A nanobody against ParM: side-chain changes at the interface

The target is the chromosome segregation protein ParM, or possibly one domain of it.

Target sequence: MRMSTVQKDILLLLYEHSGRGNQAVSFSAISMFTLLNQHRARPVPVTDFRRACHKLLAIGLVEKYRDEQSQKVVFRLSAEGKTSASLLYCR

The binder is a 122-residue nanobody, numbered sequentially along its chain rather than by an antibody scheme.

Starting binder: QVQLQESGGGLVQAGGSLRLSCAASGTIFGIHVTGWYRQAPGKERELVASINTGGRTIYADSVKGRFTISRDNAKNTVYLQMNSLKPEDTAVYYCAVTDIKRGGRLRITVYWGQGTQVTVSS

Backbone model:
Amino acid sequence: MRMSTVQKDILLLLYEHSGRGNQAVSFSAISMFTLLNQHRARPVPVTDFRRACHKLLAIGLVEKYRDEQSQKVVFRLSAEGKTSASLLYCR
Amino acid sequence: QVQLQESGGGLVQAGGSLRLSCAASGTIFGIHVTGWYRQAPGKERELVASINTGGRTIYADSVKGRFTISRDNAKNTVYLQMNSLKPEDTAVYYCAVTDIKRGGRLRITVYWGQGTQVTVSS
Repeated sequence: MRMSTVQKDILLLLYEHSGRGNQAVSFSAISMFTLLNQHRARPVPVTDFRRACHKLLAIGLVEKYRDEQSQKVVFRLSAEGKTSASLLYCR
Repeated sequence: QVQLQESGGGLVQAGGSLRLSCAASGTIFGIHVTGWYRQAPGKERELVASINTGGRTIYADSVKGRFTISRDNAKNTVYLQMNSLKPEDTAVYYCAVTDIKRGGRLRITVYWGQGTQVTVSS
């Protein structure tokens, strides 16, 4: 399956922040969206970001859950997502 | 290549304050994001606050109004001022620098510090 540029960016952002799978790290949707757009000359619209997140969830490369303390939905890389990101990230 | 040294952690009573520092050494060029993350036992590491080279900040909702992130570019140091501390703020706090390059293929590099313990007693 071919991934969009936004899907690849999200996957690699999570992968690198997790120490390439060595640490469990989670992000709120707002944190991911803001980090994704931090250095872009033309920011990704929120609708494109949401669509990319839904696709990554649907194909099982990211997982979402509700943090019980904050009641916020957070995202993390799945085991399958770590494998996919390592293959995508290769130079 | 980049080394990060956190300091300022410790034991504090609820309602108290601490100031964390993250001093960077080595080569950091261009635009990057520096963030504070925290990890309590049995939980995943979460973003607390971040600041980019232009000064734009992000805060986790749980710390908004209580924590302030700031940067001293002359010292290559980022600070986290933590006020009105609560027992649930107890965690190891980690500094991280994220370097994002978009020439050709996206390249993301994250440098982590070793962490500093913050303990808030009730």

The site spans helices, loops and strands of the target. At the start, the binder's CDR3 lies against one helical stretch, around Asp9, Leu12, Leu13, Glu16 and His17, while CDR1 and CDR2 meet another, around Thr34, Leu35, Gln38 and His39. The binder's framework reaches the target's loop residues Gln23, Ala24 and Phe27 and strand residues Tyr65, Lys72 and Arg76. All structures and binding effects described here are computed, not measured. Each mutant is built on the running best and compared with it, and every replacement is in the binder.

1. This mutant pairs p.Thr98Ser with p.Ile100Leu in CDR3, where Thr98 hydrogen-bonds to and rests against the target's His17, and Ile100 touches its His39. The mutant is predicted to engage the target more tightly than the starting design does, and becomes the running best. Ser98 switches its hydrogen bond and packing to His39, which Leu100 also touches, while the binder's Arg102 loses its salt bridge to Asp9. Converging on His39 may be the gain, though neither replacement can be credited alone.

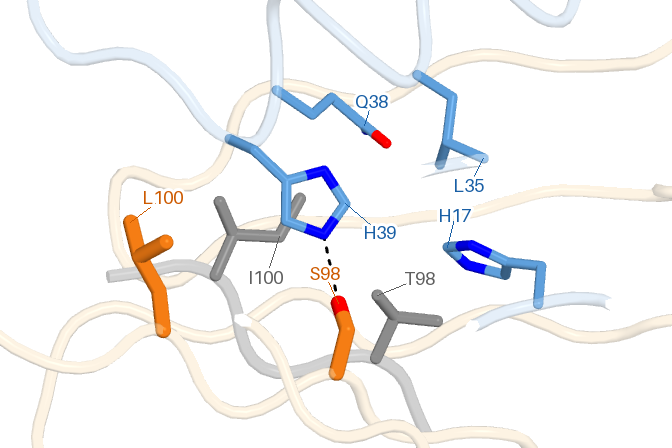
Close-up of p.Thr98Ser and p.Ile100Leu, with old side chains gray, new ones orange, and the target's His17, Leu35, Gln38 and His39 blue. These views use one predicted model apiece and draw its polar contacts as dashes; the text follows the consensus of the predictions, so the two can differ.

2. Here p.Ile51Tyr in CDR2 joins p.Arg105Leu and p.Leu106Trp in CDR3. Ile51 grazes the target's Gln38, Arg105 sits near its like-charged Lys8, and Leu106 leans on its Asp9. The prediction is a far worse binder. No reliable pose emerges; the two large aromatics may be hard to accommodate, but the culprit is unidentified.

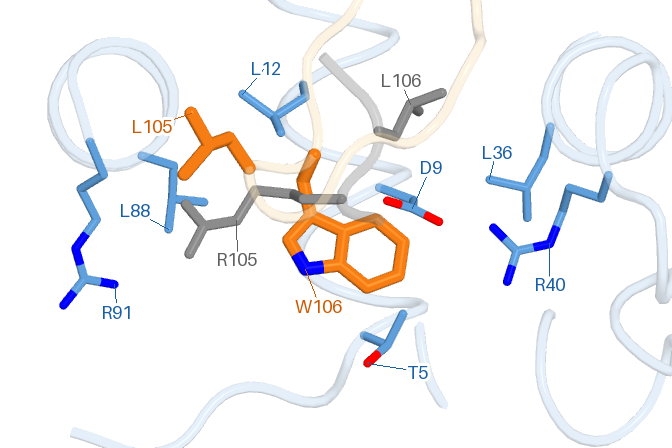
Close-up of p.Leu106Trp and p.Arg105Leu, with target residues including Asp9, Leu12 and Leu88.

3. The replacements are p.Asn52Ser in CDR2 and the reversion p.Ser98Thr. Asn52 lies against the target's Gln38 and hydrogen-bonds to its backbone, while Ser98 bonds to His39. Per the model, the pair probably impairs recognition of the target. The binder's placement is uncertain, so one can only suspect that either or both hydrogen bonds suffer.

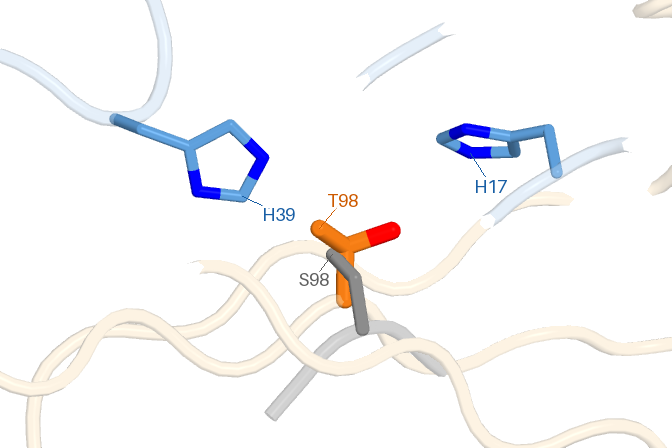
Close-up of p.Ser98Thr with the target's His17 and His39.

4. In CDR2, p.Ile58Leu changes a side chain that contacts the target's Thr34, Leu35 and Gln38. The change is predicted to help binding and is carried forward. Leu58 keeps Thr34 and Leu35 and trades Gln38 for Ser31. Leucine is the same size as isoleucine but branches farther from the backbone, which probably suits this helical surface better.

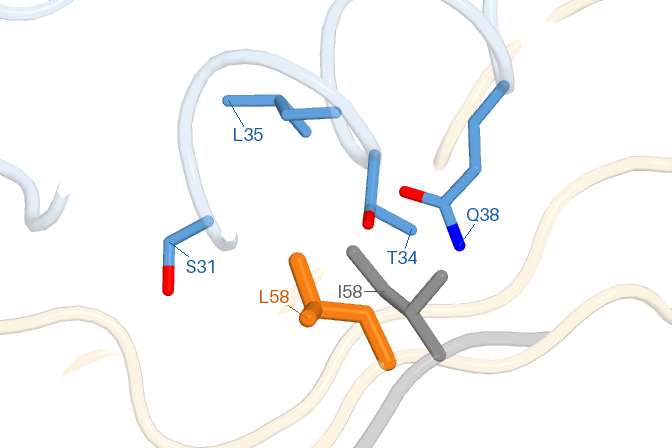
Close-up of p.Ile58Leu with the target's Ser31, Thr34, Leu35 and Gln38.

5. This mutant combines p.Ser50Pro, p.Asn52His and p.Arg102His. In CDR2, Ser50 hydrogen-bonds to the target's Gln38 through both backbone and side chain, and Asn52 bonds to that residue's backbone. In the running best, CDR3's Arg102 again forms a salt bridge with Asp9, close to the target's Arg40. The set is computed to underperform the running best by a wide margin. It has no dependable pose. Proline lacks both a hydroxyl and a backbone NH, and histidine is mostly uncharged, so several polar links are at risk together.

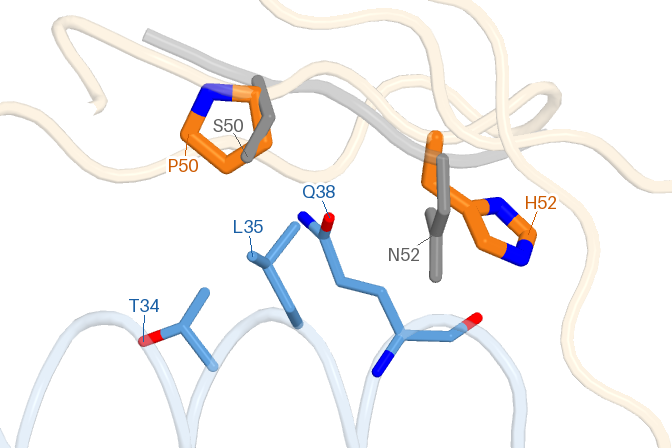
Close-up of p.Ser50Pro and p.Asn52His with the target's Thr34, Leu35 and Gln38.

6. Consider p.Asn52Lys, which alone replaces the amide bonded to the backbone of the target's Gln38. Predicted affinity is lowered relative to the running best. Lys52 keeps the Gln38 contacts and adds a hydrogen bond to the backbone of Arg40, but the binder's Ile31 leaves His39 and Ala41, and its Asp61 no longer packs against Lys72. The longer side chain seems to buy its extra bond at the expense of fit elsewhere.

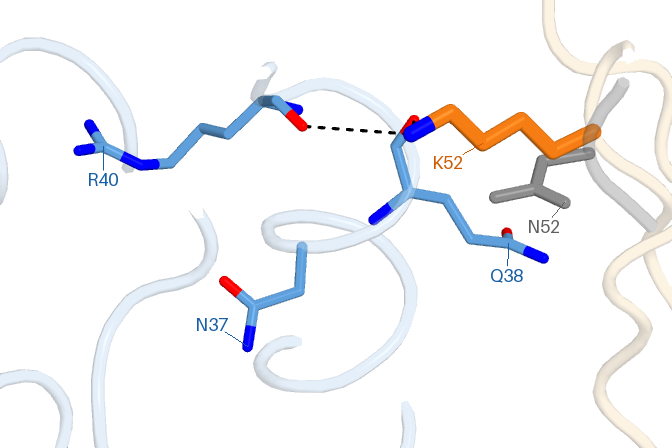
Close-up of p.Asn52Lys with the target's Asn37, Gln38 and Arg40.

7. Next come p.Ser50Tyr and p.Arg105Asp. Ser50 is hydrogen-bonded to the target's Gln38, while Arg105 only brushes its C-terminal Tyr89, Cys90 and Arg91. This binder is expected to engage the target far less tightly than the running best does. It cannot be placed with confidence. A tyrosine ring could crowd Gln38, although the charge reversal may also contribute.

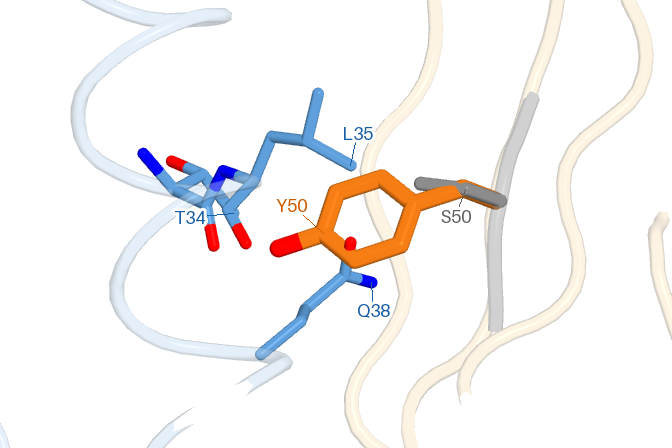
Close-up of p.Ser50Tyr, with the mutant laid onto the earlier design's pose beside the target's Thr34, Leu35 and Gln38.

8. With p.Asn52Ala, the side chain that bonds to the backbone of the target's Gln38 shrinks to a methyl group. The result is a much worse predicted binder. Ala52 still touches Gln38 but loses the hydrogen bond; the binder's Ser50 also loses its backbone bond to Gln38, and Leu58 leaves Leu35. New hydrogen bonds from the binder's Arg45 to Ser26 and from its Arg56 to Asn37 do not compensate. Asn52 apparently helps seat its CDR2 neighbours.

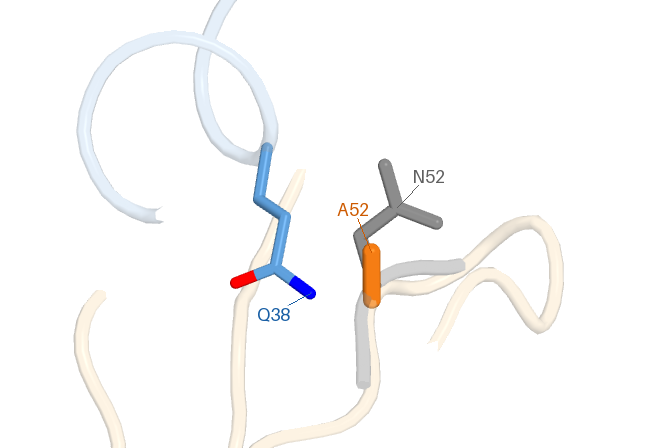
Close-up of p.Asn52Ala with the target's Gln38.

9. In CDR3, p.Ser98Phe replaces the hydroxyl bonded to the target's His39 with an aromatic ring. In the model, this probably impairs recognition severely. No convincing pose is found. Serine and threonine can each hydrogen-bond to a target histidine from here, whereas phenylalanine's side chain cannot and is probably too bulky.

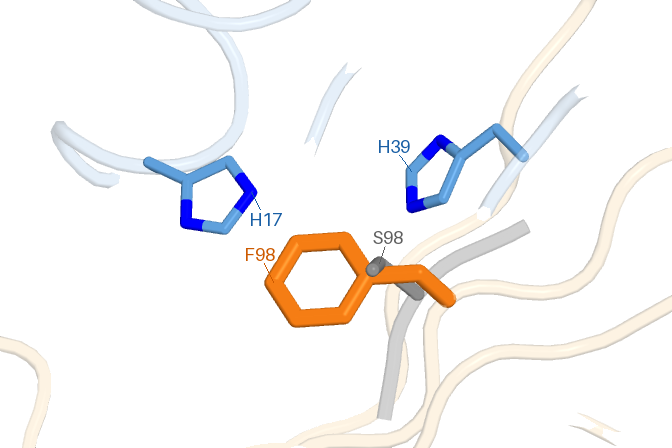
Close-up of p.Ser98Phe with the target's His17 and His39.

10. The reversion p.Leu58Ile accompanies p.Leu100Pro. Leu58 rests on the target's Ser31, Thr34 and Leu35, and Leu100 on its His39. Together the changes are predicted to hurt binding. Ile58 returns to Thr34, Leu35 and Gln38, and Pro100 makes no lasting contact. The binder also loses the Ser50 backbone bond to Gln38 and the packing of Asp61 against Lys72. Mutant 4 suggests the reversion bears some of the cost, and uncovering His39 may add to it.

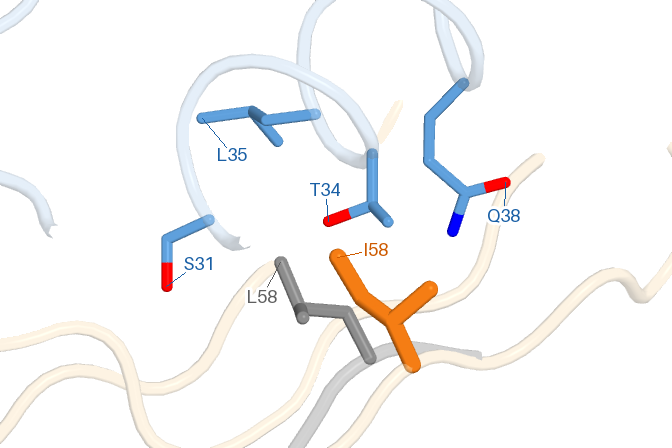
Close-up of p.Leu58Ile with the target's Ser31, Thr34, Leu35 and Gln38.

11. The single replacement p.Ile51Met alters a CDR2 residue that only skims the target's Gln38. It falls far short of the running best in predicted binding. Met51 is just as peripheral, though the binder's Leu58 loses Leu35. The contacts hardly explain so large an effect; Ile51 may support CDR2 from within the nanobody.

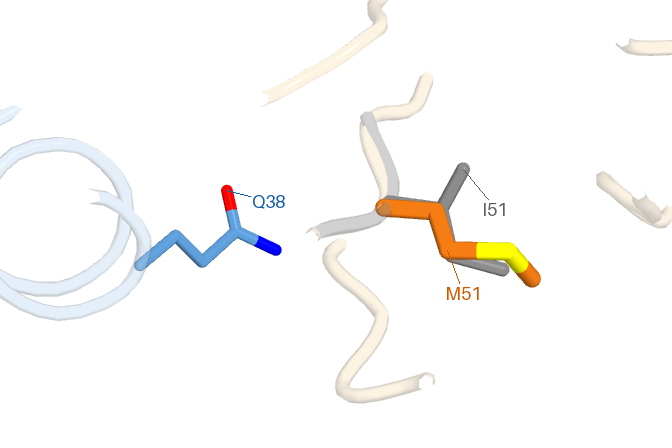
Close-up of p.Ile51Met with the target's Gln38.

12. Take p.Ile31Val in CDR1 with p.Leu100Phe in CDR3. Both original residues touch the target's His39, and Ile31 also reaches its Ala41. Predicted affinity is neither appreciably raised nor lowered, so the running best stands. Val31 loses Ala41, while Phe100 extends to Asp9 and Leu13 and keeps His39. The binder gains hydrogen bonds from Lys43 to Gln69 and from the Ser98 backbone to His39, but its Ile108 leaves Leu13. Gains and losses plausibly cancel.

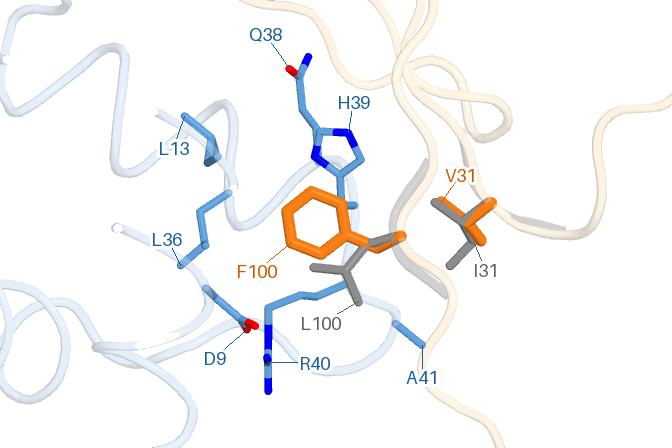
Close-up of p.Leu100Phe and p.Ile31Val, with target residues including Asp9, Leu13, His39 and Ala41.

13. This mutant carries p.Val33Thr in CDR1 and p.Thr57Leu in CDR2. Val33 nestles against the target's Gln38 and His39, while Thr57 makes glancing contact with Thr34 and Gln38. The binder is modelled as engaging the target much less tightly than the running best does. Its pose is unresolved. Threonine keeps valine's shape but may bury an unpaired hydroxyl, though Leu57 could equally be responsible.

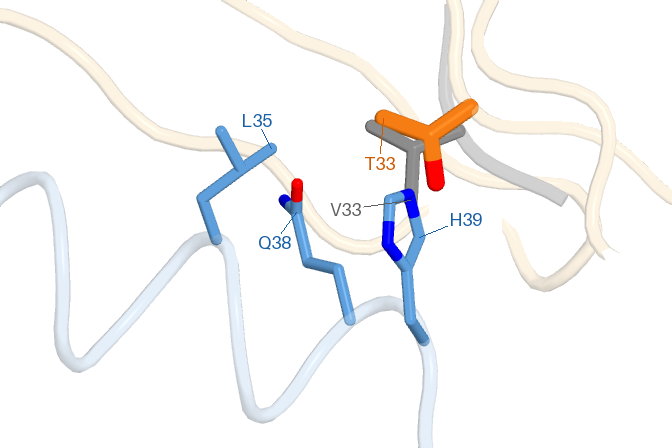
Close-up of p.Val33Thr with the target's Leu35, Gln38 and His39.

14. On its own, p.Val33Lys replaces that same small hydrophobic contact with the target's Gln38 and His39. The prediction: a far worse binder. Again there is no trustworthy pose. A long, charged side chain probably fits poorly here, and a preference for a compact nonpolar residue would also fit mutant 13.

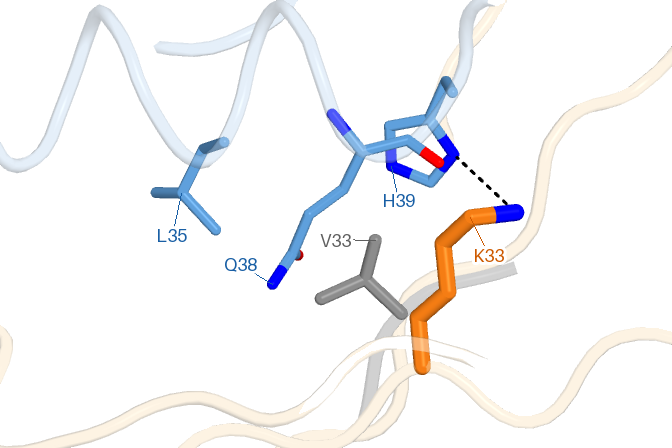
Close-up of p.Val33Lys with the target's Leu35, Gln38 and His39.

15. Here p.Asn52Gln lengthens the amide at the target's Gln38, and p.Ile108Tyr enlarges a CDR3 residue lying on its Leu12, Leu13 and Glu16. The model suggests a severe loss of recognition. Both new residues keep the old contacts, and Tyr108 adds His39. However, the binder loses the Ser50 backbone bond to Gln38, the Leu58 contact with Leu35 and the Asp61 packing on Lys72. Either larger side chain might be shifting the binder on the site.

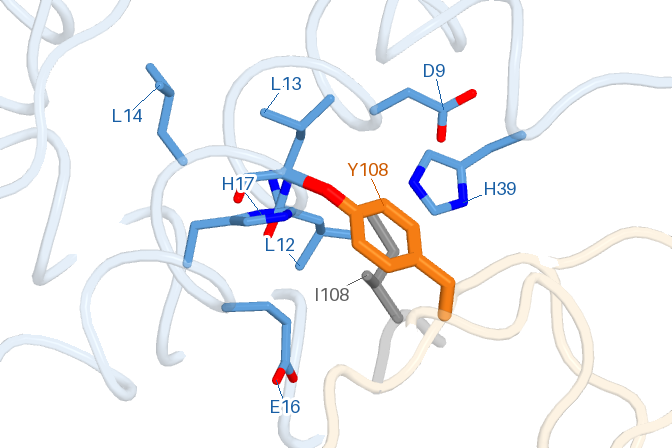
Close-up of p.Ile108Tyr, with target residues including Leu12, Leu13, Glu16 and His39.

16. With p.Asn52Thr, a branched alcohol replaces the amide bonded to the backbone of the target's Gln38. The change is expected to hurt binding. Thr52 touches Gln38 without a hydrogen bond and, as with alanine, the binder's Ser50 loses its backbone bond and Leu58 loses Leu35. Polarity alone seems insufficient without the right reach.

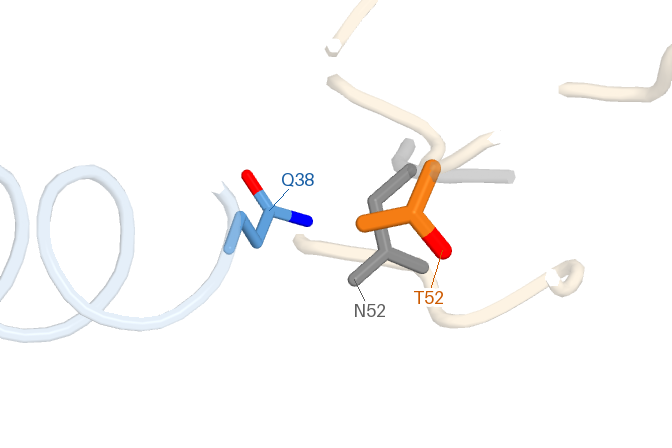
Close-up of p.Asn52Thr with the target's Gln38.

17. This mutant has one replacement in each CDR: p.His32Asn, p.Arg56Ser and p.Gly104Arg. His32 and Gly104 have no persistent target contact, and Arg56 hydrogen-bonds through its backbone to the target's Gln38. The set outperforms the running best in predicted binding, and all three are carried forward. Ser56 keeps the backbone bond, while Asn32 and Arg104 still make no stable contact. The contacts do not explain the gain, and no one replacement can claim it.

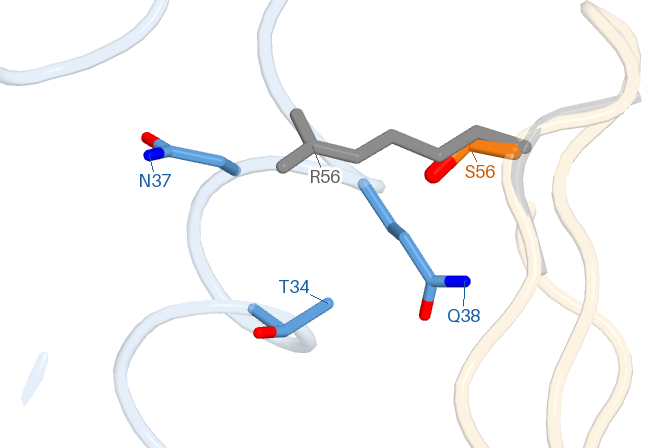
Close-up of p.Arg56Ser with the target's Thr34, Asn37 and Gln38.

18. Consider p.Asn52Tyr, which puts a phenol in place of the amide bonded to the backbone of the target's Gln38. Predicted affinity is sharply lowered relative to the running best. No credible pose results, and the ring is probably too large. With smaller and longer side chains also faring worse, asparagine's combination of size and hydrogen-bond geometry seems to be what matters.

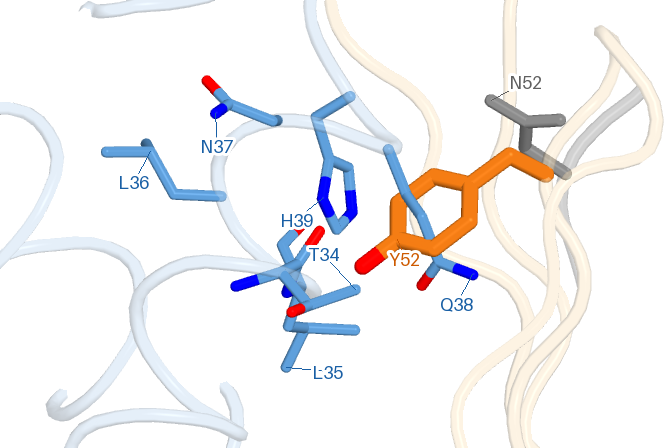
Close-up of p.Asn52Tyr, with the mutant laid onto the earlier design's pose beside the target's residues Thr34 through His39.

The overall best is mutant 17, which carries p.His32Asn, p.Arg56Ser, p.Ile58Leu, p.Thr98Ser, p.Ile100Leu and p.Gly104Arg. It is predicted to bind far better than the starting design, and its modelled interface is of moderate confidence.

Final binder: QVQLQESGGGLVQAGGSLRLSCAASGTIFGINVTGWYRQAPGKERELVASINTGGSTLYADSVKGRFTISRDNAKNTVYLQMNSLKPEDTAVYYCAVSDLKRGRRLRITVYWGQGTQVTVSS

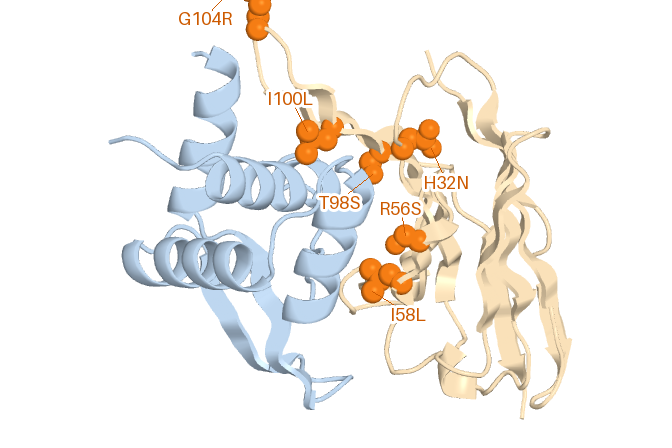
The whole final complex, with the target pale blue, the binder pale orange, and side chains that differ from the start as orange spheres.

The predictions favor a close fit around the target's Gln38 and His39. Gln38 takes hydrogen bonds from the binder's Ser50, Asn52 and the backbone of residue 56, and asparagine fares better at 52 than any alternative tried. His39 is best served by a small hydroxyl at 98, surrounded by nonpolar Ile31, Val33 and Leu100; phenylalanine at 100 is tolerated alongside Val31. Leucine is favored over isoleucine at 58, against the target's Ser31, Thr34 and Leu35, and isoleucine over methionine at 51.

On the other helical stretch, the final model has the binder's aliphatic Leu106, Ile108 and Val110 covering Lys8, Leu12, Leu13, Glu16 and His17, with Arg102 paired to Asp9. In the framework, Tyr37 and Leu47 meet Phe27, Arg45 bonds to Gln23 and Ala24, and Glu44 and Asp61 form salt bridges with Arg76 and Lys72, although none of these framework positions is tested by replacement.

The predictions argue against aromatic bulk at binder positions 52 and 98, against lysine at 33 and, less directly, against proline at 50 or 100 and tyrosine at 50. Extra contacts are no guarantee of improvement: in these models, the binder does best when the existing grip on Gln38 and His39 stays intact.